Minibinder designs against a Bordetella inclusion body protein

The target is an inclusion body protein from Bordetella.

Target sequence: MANPPTTDCDIQIRILIDDNTVQNGTSNGVYIMDNRVGAGSGAEGASNLNTVANINEKICWRVEPLNPSSQSTFTIQSIGEISAWGYTGGPGISPDLGESAYTGTVEAACAATAYNIDIYASLANGGVMTLSVQPSITAN

Starting binder sequence: SNIYEMSEEELEEILGSEIIEKTSDDDFTYFSFSGGLIVAVLDEEDPRYILIDYETQQVWQWDPDKEKWEFVADQNDDN

All structures and mutation effects described here come from computational prediction, not measurement.

Design 1 introduces R48H, K68E, Q75M and D78N, and predicted binding is stronger. Binder Met75 trades glutamine's hydrogen bonds to target Val30 and Ser47 for a nonpolar fit against Tyr31, Ala46 and Ser47. Binder His48 keeps arginine's contact with target Val37, Asn78 loses its hold on target Ser27 and Asn28, and Glu68 makes no lasting contact. Methionine plausibly suits the aromatic ring and alanine, though no mutation is isolated. This design becomes the parent.

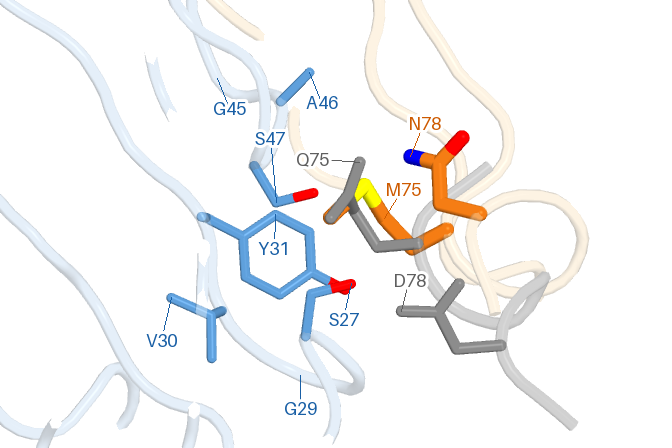
Q75M and D78N near target Ser27, Tyr31, Ala46 and Ser47, with old side chains gray, new ones orange and target residues blue. In every panel, a dashed line is a polar contact in that particular model; the discussion ignores those that don't recur across predictions.

Design 2, with D27Y, Y30R, L37S and N79T, leaves predicted binding about the same. Binder Arg30 gains a salt bridge to target Glu64 and hydrogen bonds to the nearby backbone. These may offset the polar links lost to target Arg14 and Asn28, and the looser contact with Leu66. The parent stays.

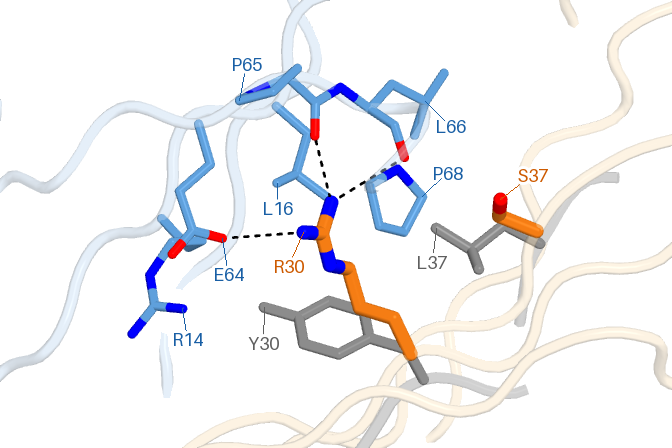
Y30R and L37S beside target Arg14, Leu16, Glu64 and Leu66.

Design 3 makes S24T and V41I, which are predicted to boost binding. Binder Ile41 meets target Val37 and Glu44, where valine met Asn35. Binder Asp43 now hydrogen-bonds to the target's Val37 backbone, and Asp27 to its Asn35. Since binder position 24 has no lasting contact either way, the extra methyl group of Ile41 is the likelier cause. Both mutations carry forward in the new parent.

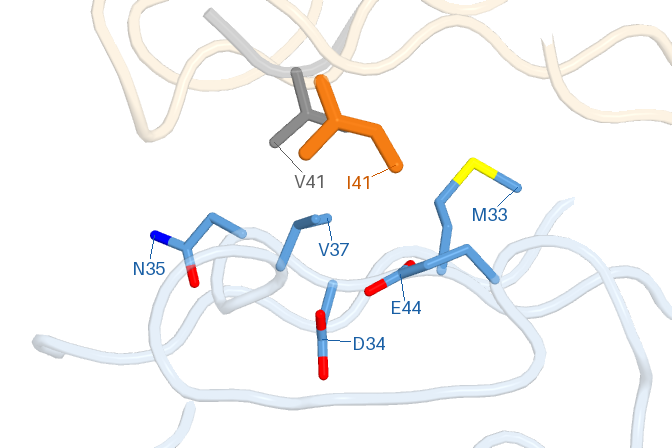
V41I among target Asn35, Val37 and Glu44.

Design 4 combines D25E, E44T, I52W and V59F, and predicted binding is much weaker. No reliable complex emerges, so the new contacts are unknown. In the parent, binder Ile52 and Val59 both lie against target Tyr31, and two large rings may overcrowd that spot. The mutations are dropped.

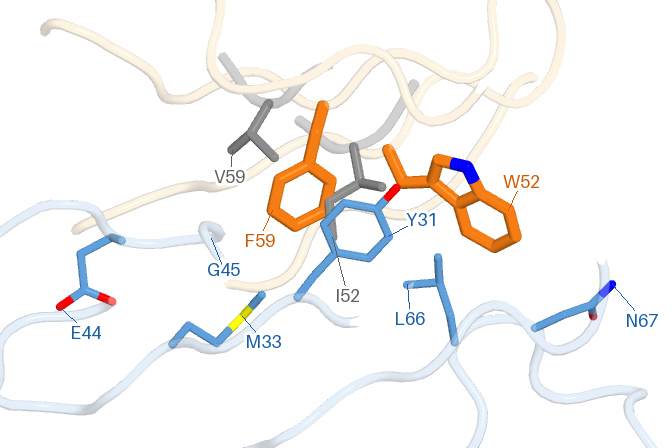
V59F and I52W near target Tyr31, Gly45 and Leu66.

Design 5 tries I3Y and F31Y, with essentially no change in predicted binding. Neither binder position makes lasting contact with the target before or after, and the parent is kept.

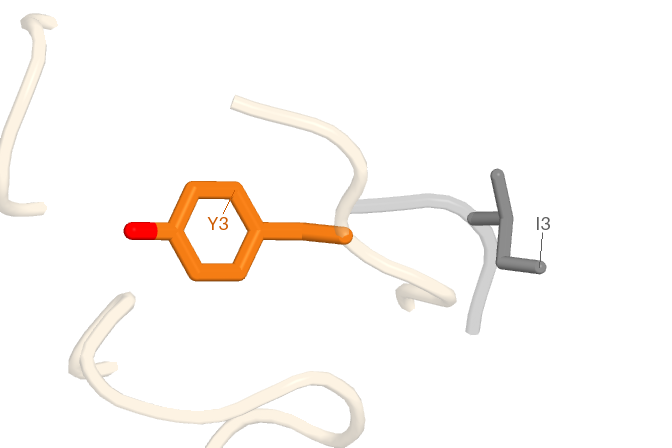
I3Y, with no target residue close enough to show.

In design 6, D25V and V59I are predicted to diminish binding sharply. Binder Ile59 keeps valine's contacts with target Tyr31 and Gly45 and adds Ala46. The likelier problem is binder Val25, which cannot form aspartate's salt bridge to target Arg14. Binder Asp26 takes over that pairing, apparently without compensating. Neither mutation is kept.

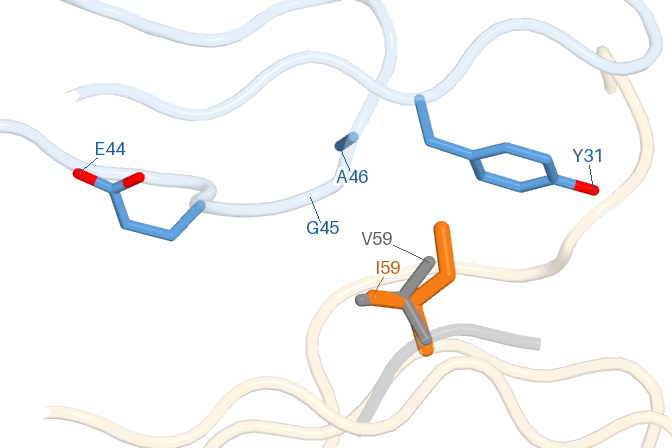
V59I against target Tyr31, Gly45 and Ala46.

Design 7 reverts four positions with I41V, H48R, E68K and M75Q, and predicted binding is weaker. Binder Gln75 recovers hydrogen bonds to target Val30 and Ser47. However, binder Val41 and Arg48 lack the parent's contacts with target Glu44, and Asp43 lets go of target Val37. Close fit here seems to outweigh the restored hydrogen bonds. The parent stands.

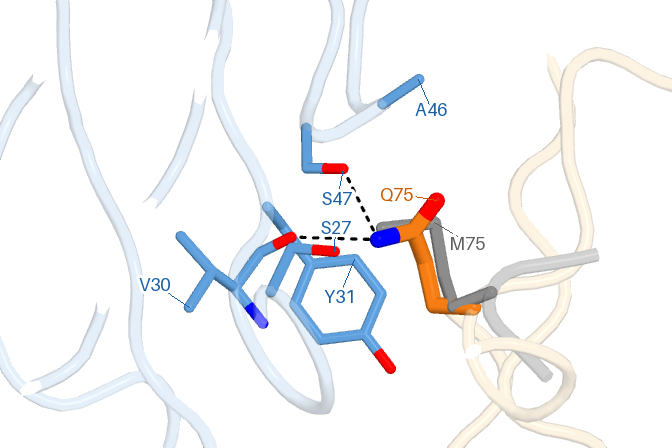
M75Q beside target Val30, Tyr31, Ala46 and Ser47.

Design 8 carries D43W, H48K, I50Q and I52L, and is predicted to bind far more weakly. Its placement on the target is too uncertain to interpret. Tryptophan cannot reproduce binder Asp43's hydrogen bonds to the target's Val37 and Gly38 backbone, and glutamine makes binder position 50 polar where isoleucine covered target Met33. Either could contribute, and the design is set aside.

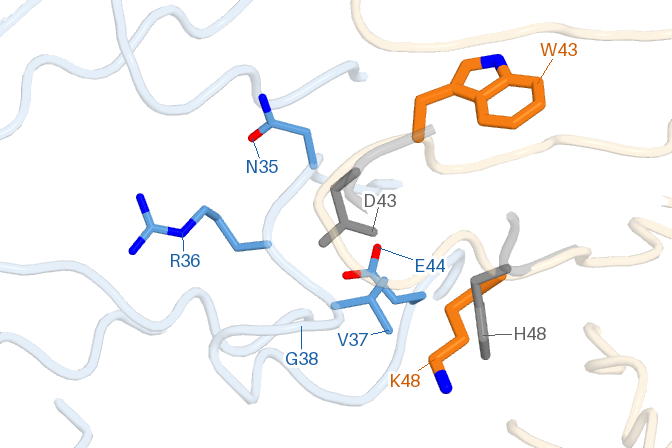
D43W and H48K laid onto the parent's pose, near target Asn35, Val37, Gly38 and Glu44.

With D27Y, F28M, H48L and V72A, design 9 holds predicted binding roughly level. Binder Met28 retains phenylalanine's contacts with target Arg14, Met33 and Asp34, and Leu48 retains histidine's with target Val37 and Glu44. Binder Tyr27 gives up target Asn35 and Ala72 gives up target Ala43, suggesting that neither contact is essential. The parent is unchanged.

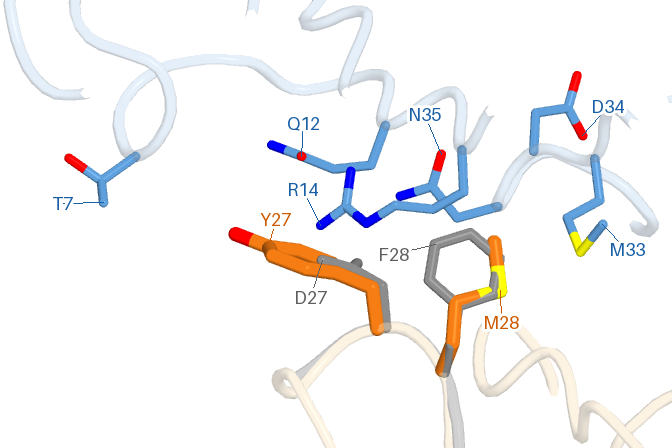
F28M and D27Y near target Gln12, Arg14, Met33 and Asn35.

Design 10 introduces D25L, S32K, I52L and A73G, and predicted binding falls steeply. Binder Leu25 rests against target Arg62 instead of pairing with Arg14, while Leu52 keeps target Tyr31 but loses Leu66. A new hydrogen bond from binder Lys32 to target Asn67 apparently cannot make up for these losses, and Gly73 makes no lasting contact. Nothing carries forward.

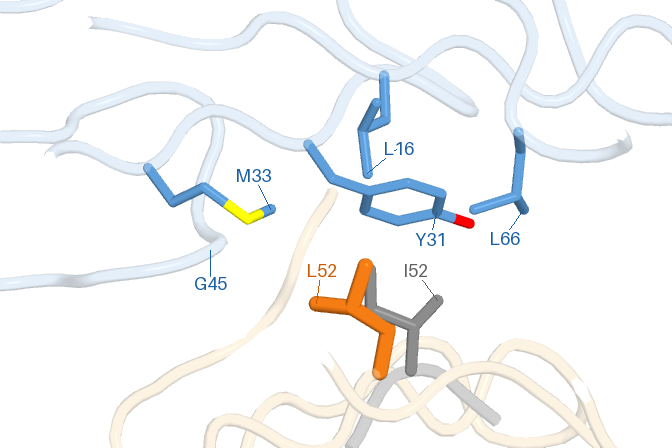
I52L near target Tyr31, Met33 and Leu66.

Design 11's mutations, D27E, L37K, I41V and H48K, are predicted to diminish binding. Binder Glu27 still bonds to target Asn35, and Lys37 gains a hydrogen bond to the target's Leu66 backbone. As in design 7, though, valine at binder position 41 and a basic residue at 48 coincide with lost contact to target Glu44 and the loss of binder Asp43's bond to target Val37. The parent remains.

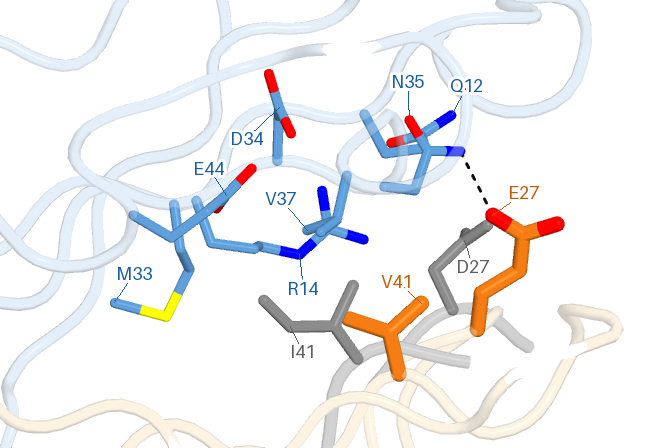
I41V and D27E near target Gln12, Asn35, Val37 and Glu44.

For design 12, with S32L, I41S, E44L and I52Y, predicted binding is much weaker. Binder Tyr52 keeps isoleucine's partners, reaches target Leu16 and hydrogen-bonds to the Gly45 backbone. Meanwhile binder Ser41 leaves target Val37 and Glu44, Asp43 loses its bond to Val37, and neither new leucine engages the target. The losses around target Val37 may dominate, and the design is discarded.

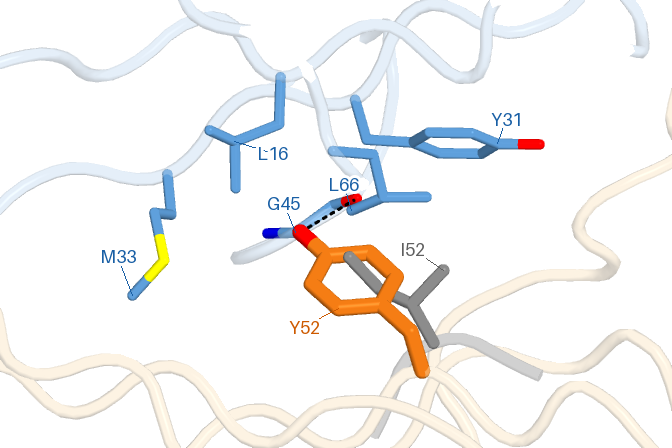
I52Y among target Leu16, Tyr31, Gly45 and Leu66.

Design 13 makes Y30H, L37F, D43R and Q57N, which greatly weaken predicted binding. The binder shifts, and its His30 bonds to the target's Pro65 and Leu66 backbone instead of Arg14. Binder Phe37 and Asn57 make little or no contact. Binder Arg43 only grazes target Asn35, probably because arginine cannot accept backbone hydrogen bonds as aspartate does. The parent is retained.

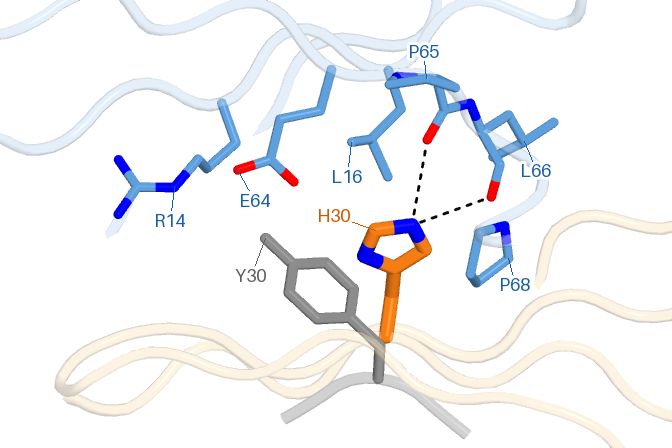
Y30H near target Arg14, Leu16, Pro65 and Leu66.

Design 14 pairs D25N with N78D, and predicted binding is weaker. Binder position 78 is marginal to the interface in both forms. Binder Asn25 hydrogen-bonds to target Arg14 and Arg62 but lacks the charge for a salt bridge. Aspartate's charge therefore seems to matter, with a polar stand-in perhaps costing less than valine or leucine. Both mutations are dropped.

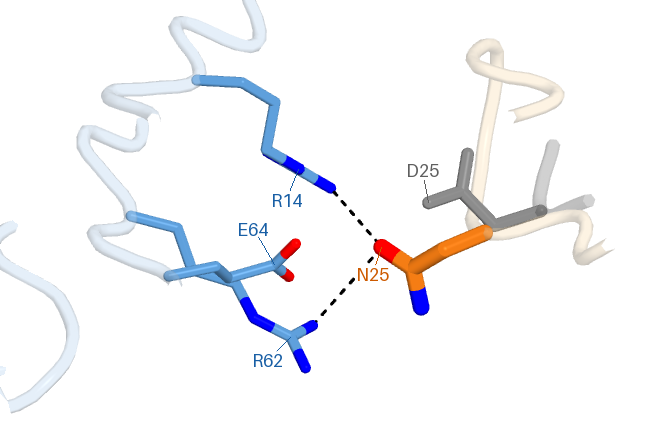
D25N beside target Arg14, Arg62 and Glu64.

In design 15, F28I, D43L, I52V and Y54S are predicted to reduce binding greatly. The binder moves, its Ile28 losing target Met33 and Asp34 and its Leu43 disengaging. Binder Val52 keeps isoleucine's contacts, while Ser54 trades target Leu66 for a hydrogen bond to Asp18. The losses along target Met33 to Gly38 are the likeliest explanation. The parent stays.

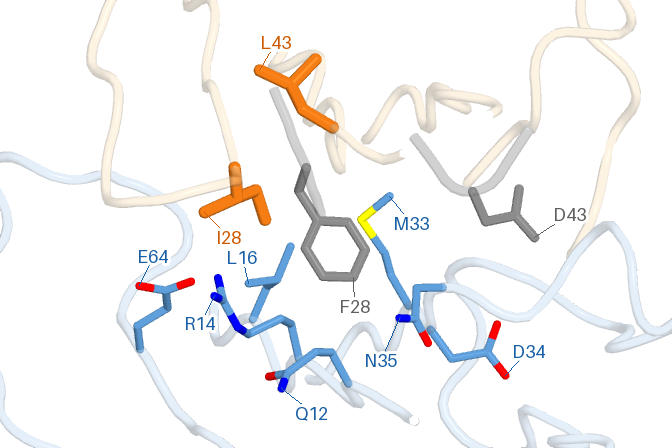
F28I and D43L near target Arg14, Met33, Asp34 and Asn35.

Design 16, with D27E and F28L, has far weaker predicted binding. Binder Glu27 loses target Asn35, and Leu28 keeps target Arg14 but no longer reaches Met33 or Asp34. Given that methionine held all three in design 9, binder position 28 appears to need reach more than aromaticity, although D27E may share the blame. Neither mutation is adopted.

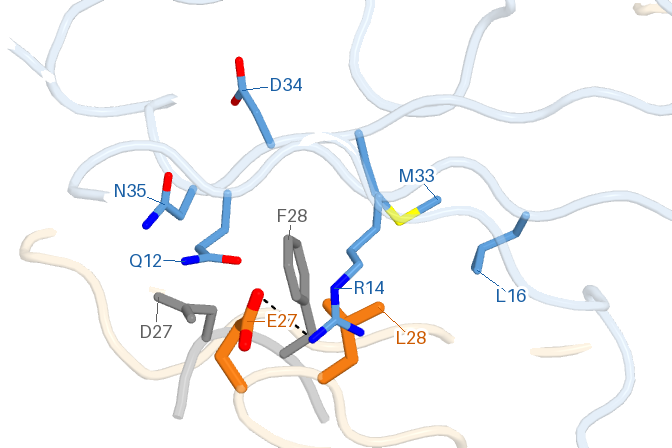
F28L and D27E near target Gln12, Arg14, Met33 and Asp34.

Design 17 tries E44D and Q58I, and predicted binding barely moves. The shorter binder Asp44 gives up a seemingly dispensable contact with target Gly38, and binder position 58 stays clear of the target. The parent is kept.

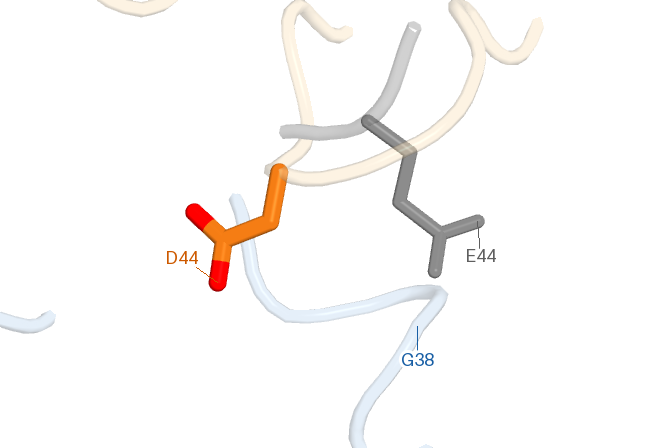
E44D near target Gly38.

The best design overall is design 3, which carries S24T, V41I, R48H, K68E, Q75M and D78N. It has stronger predicted binding than the start and a confidently modelled interface.

Final binder sequence: SNIYEMSEEELEEILGSEIIEKTTDDDFTYFSFSGGLIVAILDEEDPHYILIDYETQQVWQWDPDKEEWEFVADMNDNN

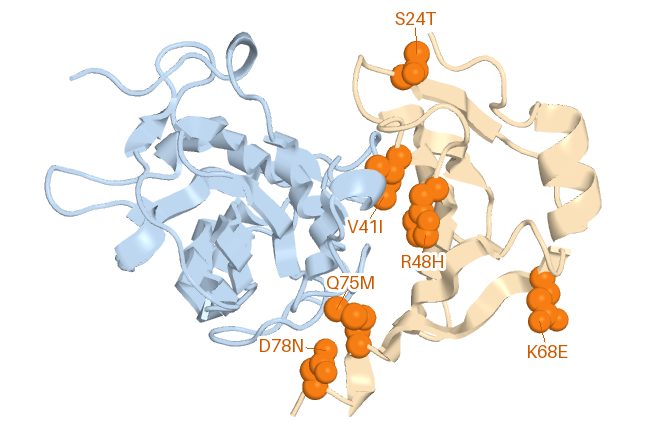
The final complex, with the target pale blue, the binder pale orange and side chains that differ from the start as orange spheres.

The predictions favor a nonpolar binder face with an aspartate anchored in each of two loops. Binder Asp25 pairs with target Arg14, and binder Asp43 bonds to the target's Val37 and Gly38 backbone. Binder position 28 suits phenylalanine or methionine, long enough to span target Arg14, Met33 and Asp34. Against target Val37 and Glu44, the preference is for binder Ile41 and histidine or leucine at 48. Binder Val39 and Ile50 cover target Met33, while binder Ile52, Val59 and Met75 surround target Tyr31.

The changes to avoid in the binder are replacing Asp25 or Asp43, shrinking Ile41, and placing leucine or isoleucine at 28 or a basic residue at 48. Every design that replaces Ile52 also has much weaker predicted binding. Extra hydrogen bonds elsewhere do not appear to offset these losses. Because mutations always came in groups, each of these preferences is an inference.